# Nanobody design against a bacterial transposase zinc-ribbon protein

The starting design was a nanobody (VHH) set against the N-terminal region and C-terminal end of a bacterial transposase zinc-ribbon domain-containing protein. All structures and binding effects here are model predictions, and experiments might show otherwise.

Target: MGAKAKFSEGWCYETLREARWPNGTICPYCGQGRVTTHTRFTNTPRHRYLCLDCRRTFSDLTGTPFARTNLPLSTWFFCLQLSGQGLRTSELARELRVKWDTLLYMQRRLTLPLNRPGLIRRLREAAQEIQSE

Starting design: QVQLVETGGGLVQAGGSLRLSCVASGGTFDVRRMGWFRQAPGKERDFVAGIFIKSSYQYYQDSVKGRFTISRDNAKNTVYLQMNSLKPEDTAVYYCKARVRLPSEGSGSVNVWGRGTLVTVSS

A model of the two together, with the target as the first chain:
Amino acid sequence: MGAKAKFSEGWCYETLREARWPNGTICPYCGQGRVTTHTRFTNTPRHRYLCLDCRRTFSDLTGTPFARTNLPLSTWFFCLQLSGQGLRTSELARELRVKWDTLLYMQRRLTLPLNRPGLIRRLREAAQEIQSE
Amino acid sequence: QVQLVETGGGLVQAGGSLRLSCVASGGTFDVRRMGWFRQAPGKERDFVAGIFIKSSYQYYQDSVKGRFTISRDNAKNTVYLQMNSLKPEDTAVYYCKARVRLPSEGSGSVNVWGRGTLVTVSS
């Protein structure tokens, strides 16, 4: 029996932004760094942005495996924390408190060859670093 | 080379308060996060509190939420840990940690640790 991960949504989004954009936010569509944060979203964990060059909007999740899902980012971080520990799929689903098909979906999204492996590795390291005894 | 110096440790009775300080100095560096860890006798080093420097987002271990507050001084590379309602189980050596980017390290980050400051909480 496992407890829910201690990752707050705020911590997860801060960690994602730091790992994704160490030198400032970059538009995932055009690659330019001239972006502005939509002020309505600055007090929520997930931020949204407008690219001043290509005029598209995007969020912290756009272009990541975590986009377009109802799963909280904290659930993804807990999955990353545990994924290096050799758990069977059933054990991992139980620890994450998600249905089996949800976990298979998550694992597929995290292992796609087109994912940015450096990002996933950095996020896994961050999730494991905060873990306390 | 980046150096962290902790101050503010000492002996205090249960229920009391202490304020720890950590100053980061030395060379050119970009501090990304700062935080506090602690190690009680016979135990592993354990996370206490952290802060993201740019956003000032704070996060805490559950056992210290509501009692401890991490903060920073924007004019200095300094973070503080205000510890209130101290308990004997808070007795530990408290370490400051910073995650920094150095120009010589490219895009990578490194962790820097302080030497620690002893906090003893008596019953």
């Amino acid at each position: 029996m496992g407890a829910k991960a201690k990752f707050s949504e705020g911590w997860c989004y801060e960690t994602l932004r730091e790992a994704r954009w160490p030198n400032g936010t970059i538009c995932p569509y055009c690659g330019q760094g001239r972006v502005t944060t939509h002020t309505r979203f600055t007090n929520t964990p997930r931020h949204r942005y407008l690219c001043l060059d290509c005029r598209r909007t995007f969020s912290d999740l756009t272009g990541t495996p975590f986009a377009r899902t109802n799963l909280p980012l904290s659930t993804w971080f807990f999955c990353l924390q545990l994924s290096g520990q050799g758990l069977r799929t059933s054990e991992l689903a139980r620890e994450l408190r998600v249905k089996w098909d949800t976990l298979l979906y998550m694992q597929r999204r995290l292992t796609l060859p087109l994912n940015r492996p450096g990002l996933i590795r950095r996020l896994r390291e961050a999730a494991q670093e905060i873990q306390s005894e | 080379q980046v150096q962290l110096v902790e101050t503010g440790g000492g002996l205090v009775q249960a229920g009391g308060s202490l304020r720890l300080s950590c100053v980061a100095s030395g060379g050119t560096f970009d501090v990304r996060r700062m935080g506090w860890f602690r190690q009680a006798p016979g135990k592993e080093r354990d996370f206490v509190a952290g802060i993201f420097i740019k956003s000032s987002y704070q996060y805490y271990q559950d056992s210290v939420k509501g009692r401890f507050t991490i903060s920073r001084d924007n004019a200095k590379n300094t973070v503080y840990l205000q510890m209130n309602s101290l308990k004997p189980e808070d007795t530990a050596v408290y370490y400051c940690k910073a995650r920094v980017r150095l120009p010589s390290e490219g895009s990578g980050s490194v962790n820097v640790w302080g030497r620690g400051t002893l906090v003893t909480v008596s019953s």

Numbering is sequential along each chain and follows no antibody scheme. Binder CDR2 residues Phe52, Ser55, Tyr57 and Tyr59 covered the target helix around Trp11 and Glu14. In CDR1, Arg33 formed a salt bridge with target Glu18, and Arg32 lay against target Pro22. In CDR3, Lys97, Arg99 and Asn111 converged on target Glu129, while Arg101 reached target Asn23. Framework Phe47 rested on target Ile130.

All substitutions were in the binder. Each variant was compared with the parent sequence, the best design at that point.

## 1. Arg32Lys/Ser55Asn/Tyr59Trp

Predicted affinity fell sharply with Arg32Lys/Ser55Asn/Tyr59Trp. In the parent, Arg32 had hydrogen-bonded to the target's Pro22 backbone and Ser55 to its Glu14, while Tyr59 lay against its Trp11. The variant could not be placed reliably, so its contacts and the damaging substitution remained unknown.

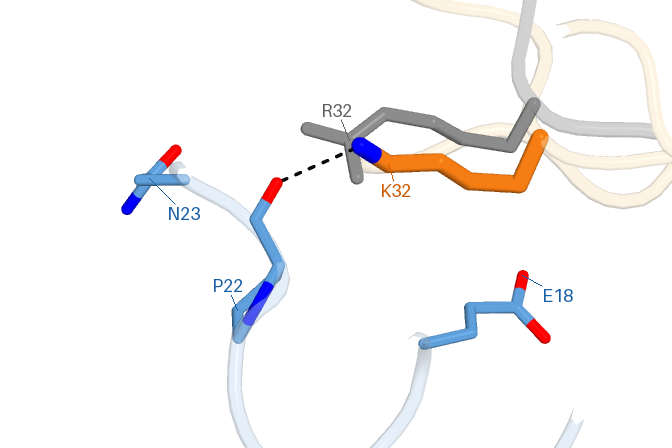
Arg32Lys is shown with the old side chain gray, the new one orange, and target Glu18, Pro22 and Asn23 blue. Each close-up shows one of several predicted models, with close polar atoms joined by dashes; the discussion ignores those that don't recur across predictions.

## 2. Lys54Arg/Val110Ser

Lys54Arg/Val110Ser ranked higher and became the parent sequence. The pose shifted, and Arg54 grazed target Trp21 and Gly24, where lysine had found no stable partner. Position 110 made no lasting contact before or after. Such light contacts did not clearly explain the gain.

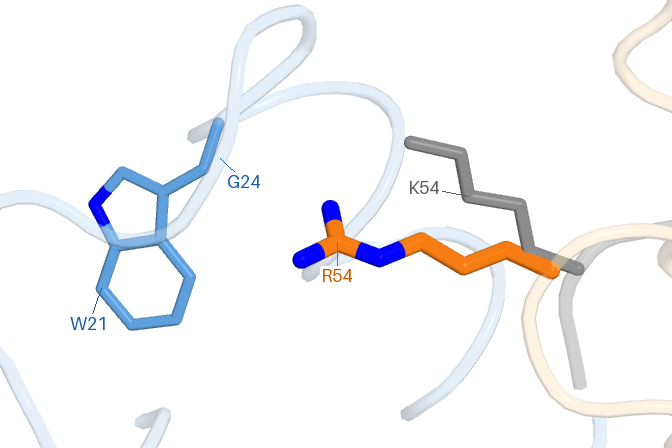
Lys54Arg is shown beside target Trp21 and Gly24.

## 3. Arg33Val/Tyr57His/Ser107Tyr

Computed binding went down with Arg33Val/Tyr57His/Ser107Tyr. Val33 gave up salt bridges to target Glu18 and Glu133 and a hydrogen bond to Thr15. His57 stayed against target Gly10 and Glu14 but lost Ser8 and Trp11. In the shifted pose, Tyr107 reached target Ala19 and binder Arg32 paired with target Glu18, apparently too little to compensate.

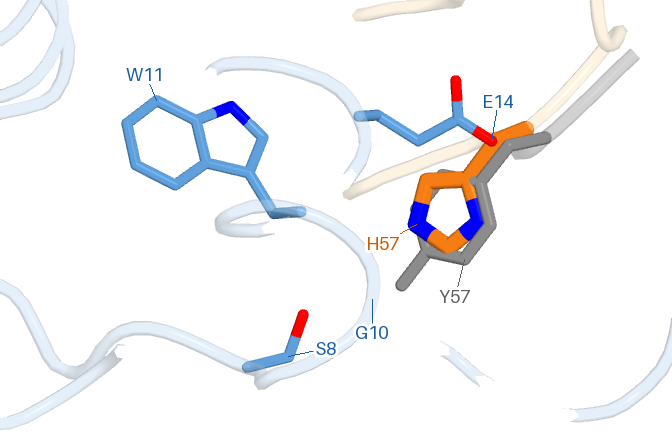
Tyr57His is shown with target Ser8, Gly10, Trp11 and Glu14.

## 4. Arg54Asn/Lys97His

Arg54Asn/Lys97His ranked lower. Asn54 lost the light contact with target Trp21 and Gly24, and His97 lost lysine's hydrogen bond to the target's Ser132 backbone. The binder moved, taking its Phe52 off target Glu18. The shorter side chains may have lacked the necessary reach or positive charge.

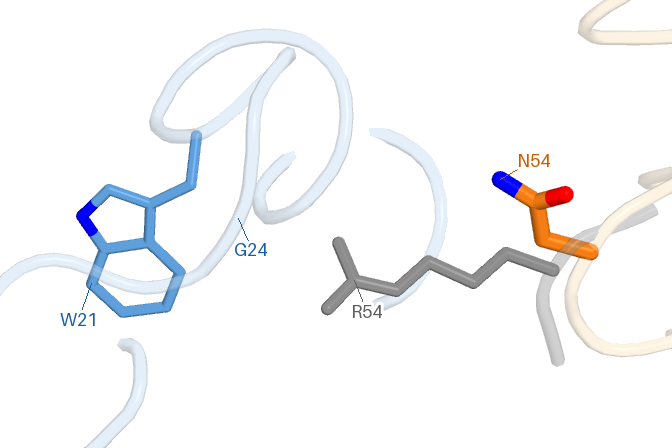
Arg54Asn is shown near target Trp21 and Gly24.

## 5. Tyr57Trp/Arg99Gly

With Tyr57Trp/Arg99Gly, predicted affinity fell steeply. Trp57 still covered the helix but lost tyrosine's hydrogen bonds to target Ser8 and the Trp11 backbone. Gly99 dropped a salt bridge, which in this parent went to target Glu133. The pose shifted, perhaps because the ring was larger or because glycine loosened CDR3.

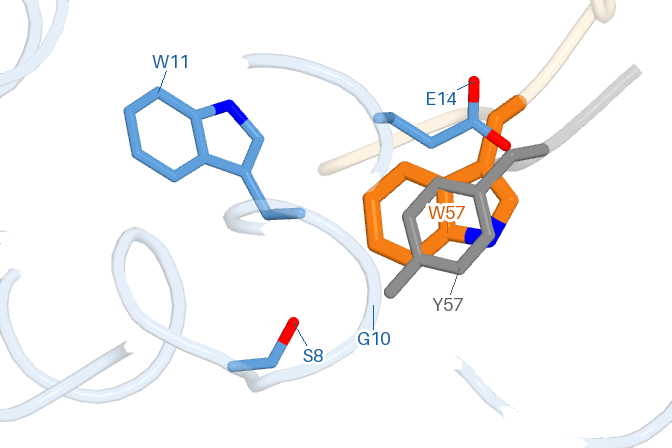
Tyr57Trp is shown with target Ser8, Gly10, Trp11 and Glu14.

## 6. Tyr57His/Lys97Arg

Tyr57His/Lys97Arg ranked far lower. His57 kept the hydrogen bond to the target's Trp11 backbone, but lost the packing against that residue and the bond to target Ser8. Arg97, though still positive, no longer bonded to target Ser132. Either substitution could have caused the fall.

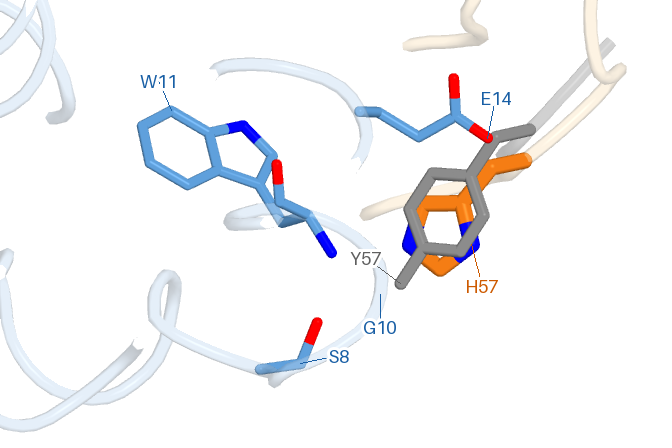
Tyr57His is shown among target Ser8, Gly10, Trp11 and Glu14.

## 7. Arg32Leu/Arg99Leu/Asn111Ser

Predicted affinity rose with Arg32Leu/Arg99Leu/Asn111Ser, and all three were carried forward. Leu32 stayed against target Pro22, exchanging a hydrogen bond to its backbone for contact with target Glu18. Leu99 gave up the salt bridge to target Glu133 and brushed Glu18, while position 111 remained without a stable partner.

The binder resettled with framework Phe37 on target Glu129 and Phe47 on target Ile130. This nonpolar packing may have outweighed the lost polar bonds, which often contribute little when exposed to water.

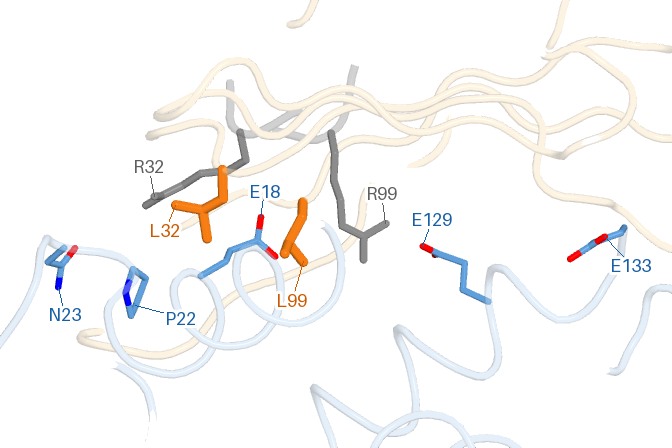
Arg32Leu/Arg99Leu is shown with target Glu18, Pro22, Asn23, Glu129 and Glu133.

## 8. Arg101Val/Ser109Val

Computed binding went up with Arg101Val/Ser109Val, making it the new parent sequence. Val101 lost arginine's hydrogen bond to target Asn23 but stayed on Pro22. Val109 joined it there, whereas serine had only skimmed target Arg122. Proline's nonpolar ring plausibly suited the valines, and a new salt bridge from binder Arg33 to target Glu129 may also have helped.

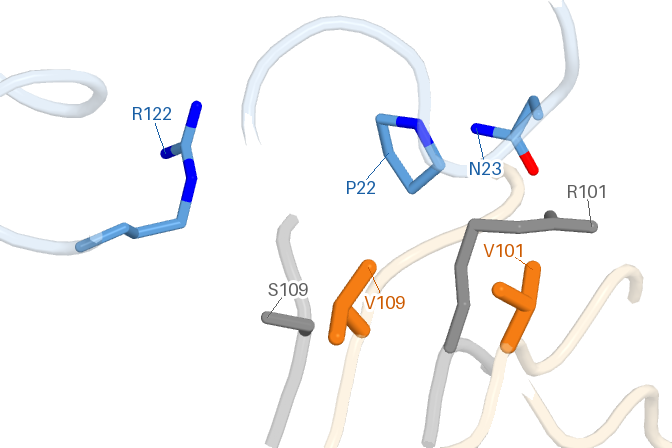
Arg101Val/Ser109Val is shown with target Pro22, Asn23 and Arg122.

## 9. Ser107Asn/Ser111Asp

Ser107Asn/Ser111Asp ranked about the same and was not kept. Asn107 engaged target Asn23 more closely than serine had, adding a backbone hydrogen bond, and Asp111 grazed target Arg122. Binder Val101 came off target Pro22, possibly cancelling any gain.

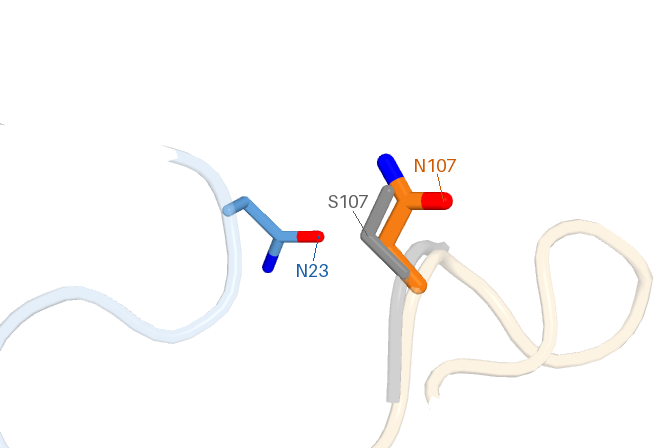
Ser107Asn is shown beside target Asn23.

## 10. Leu32Phe/Tyr57Arg/Tyr59Phe

Predicted affinity fell with Leu32Phe/Tyr57Arg/Tyr59Phe. Arg57 formed a salt bridge with target Glu14 but left Ser8, Gly10 and Trp11. As the pose shifted, Phe32 moved from target Pro22 to Ala19 and Arg122, Phe59 added target Ile130, and binder Arg33 lost target Glu18. The new contacts seemingly could not replace the old ones.

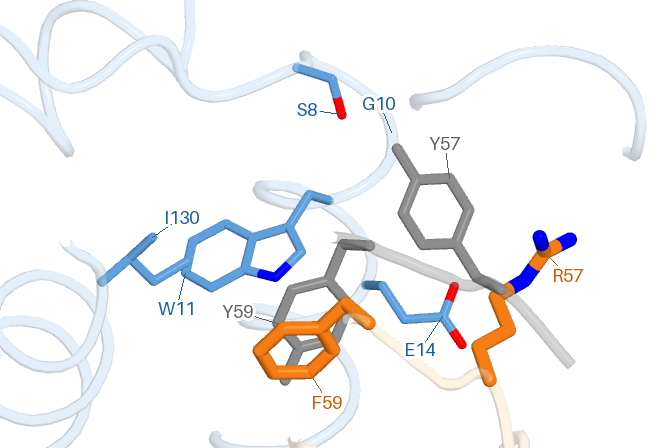
Tyr57Arg/Tyr59Phe is shown with target Ser8, Gly10, Trp11, Glu14 and Ile130.

## 11. Leu32Tyr/Tyr57Ile

Leu32Tyr/Tyr57Ile sent computed binding far down. Tyr32 kept leucine's partners and added a hydrogen bond to the target's Pro22 backbone. Ile57 retained only target Glu14, and in the altered pose binder Leu99 left target Glu18. Losing the flat ring over target Gly10 and Trp11 was the likelier cause.

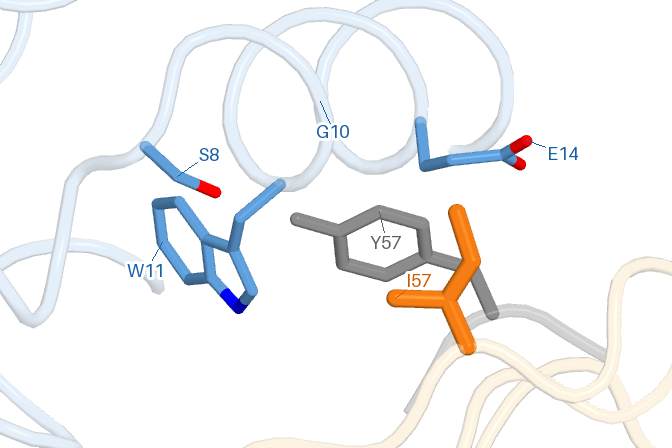
Tyr57Ile is shown with target Ser8, Gly10, Trp11 and Glu14.

## 12. Tyr57Phe/Leu99Ile/Ser107Glu

Predicted affinity held about steady with Tyr57Phe/Leu99Ile/Ser107Glu, so the parent stayed. Phe57 lost tyrosine's hydrogen bonds yet still covered target Gly10, Trp11 and Glu14, suggesting that the ring mattered more than the hydroxyl. Ile99 touched target Glu18 more lightly than leucine had, and position 107 still only brushed target Asn23.

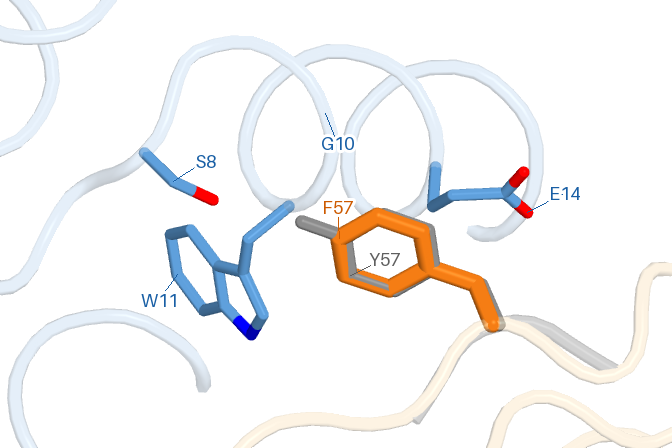
Tyr57Phe is shown with target Ser8, Gly10, Trp11 and Glu14.

## 13. Arg33His/Leu99Asp

Arg33His/Leu99Asp ranked far below the parent. Arg33 had formed salt bridges with target Glu18 and Glu129, and Leu99 had rested on that same Glu18. No reliable pose emerged for the variant. Removing a positive charge and adding a negative one probably clashed with this acidic surface.

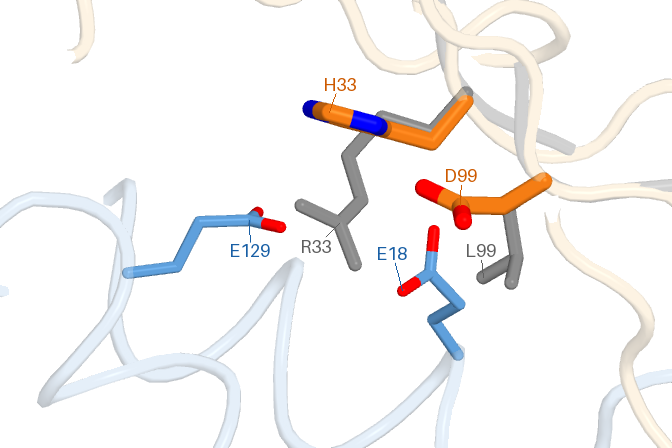
Arg33His/Leu99Asp is overlaid on the parent's pose beside target Glu18 and Glu129.

## 14. Ser107Asn/Gly108Pro

Ser107Asn/Gly108Pro left computed binding essentially unchanged and was not adopted. Asn107 skimmed target Asn23 as serine had, and position 108 still lacked a stable partner. This stretch of CDR3 appeared peripheral.

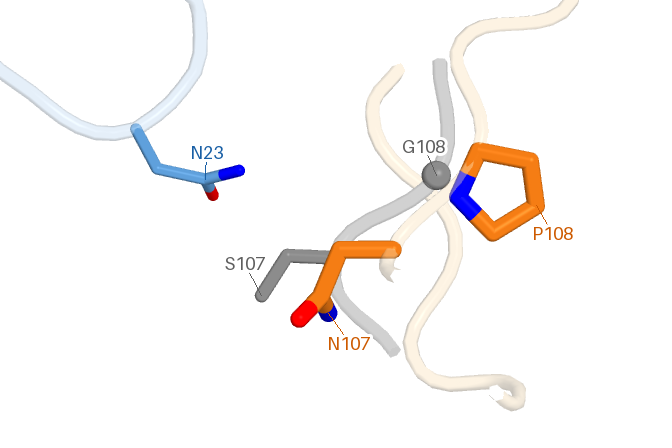
Ser107Asn/Gly108Pro is shown near target Asn23.

## 15. Tyr59Phe/Leu99Val/Ser107Pro

Tyr59Phe/Leu99Val/Ser107Pro ranked roughly level with the parent, which was retained. Phe59 preserved the contact with target Trp11, suggesting that the hydroxyl was dispensable. The shorter Val99 only just reached target Glu18, and Pro107 grazed target Pro22 and Asn23.

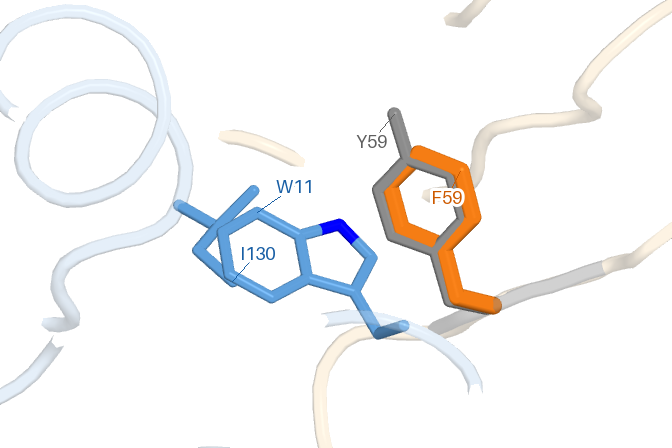
Tyr59Phe is shown with target Trp11 and Ile130.

## 16. Tyr57Phe/Val109Thr

Predicted affinity hardly moved with Tyr57Phe/Val109Thr, and neither substitution was kept. Phe57 again preserved tyrosine's packing without its hydrogen bonds. Thr109, similar to valine in shape, stayed against target Pro22.

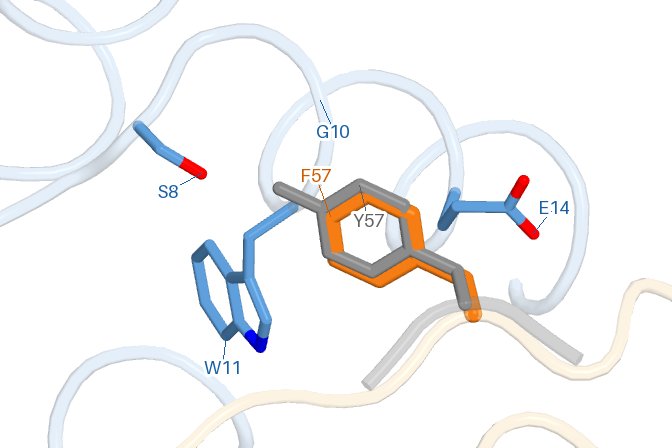
Tyr57Phe is shown beside target Ser8, Gly10, Trp11 and Glu14.

## The final design

Variant 8 was the best overall and ranked far higher than the start. It carried Arg32Leu/Lys54Arg/Arg99Leu/Arg101Val/Ser109Val/Val110Ser/Asn111Ser, and its interface was predicted with confidence.

Final sequence: QVQLVETGGGLVQAGGSLRLSCVASGGTFDVLRMGWFRQAPGKERDFVAGIFIRSSYQYYQDSVKGRFTISRDNAKNTVYLQMNSLKPEDTAVYYCKALVVLPSEGSGVSSVWGRGTLVTVSS

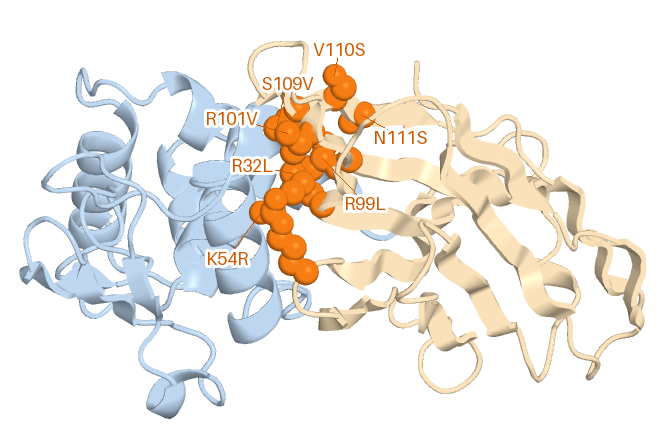
The final complex is shown with the target pale blue, the binder pale orange, and side chains that differ from the start as orange spheres.

## What this target wants from a binder

Substitutions always came in groups, so preferences at single positions are inferences. The predictions favored aromatic cover of the target helix around Trp11, from binder Phe52 (never varied) and tyrosine or phenylalanine at 57 and 59. They also favored binder Arg33 between target Glu18 and Glu129, with binder Lys97 sharing the latter.

Around target Glu18 and Pro22, they favored compact, mostly nonpolar binder side chains: leucine at 32, leucine, isoleucine or valine at 99, valine at 101, and valine or threonine at 109. Binder Arg54 supplied a hydrogen bond to that proline's backbone, while positions 107 and 108 tolerated change.

The predictions argued against replacing binder Arg33 or Lys97, putting glycine or aspartate at 99, or putting histidine, tryptophan, arginine or isoleucine at 57.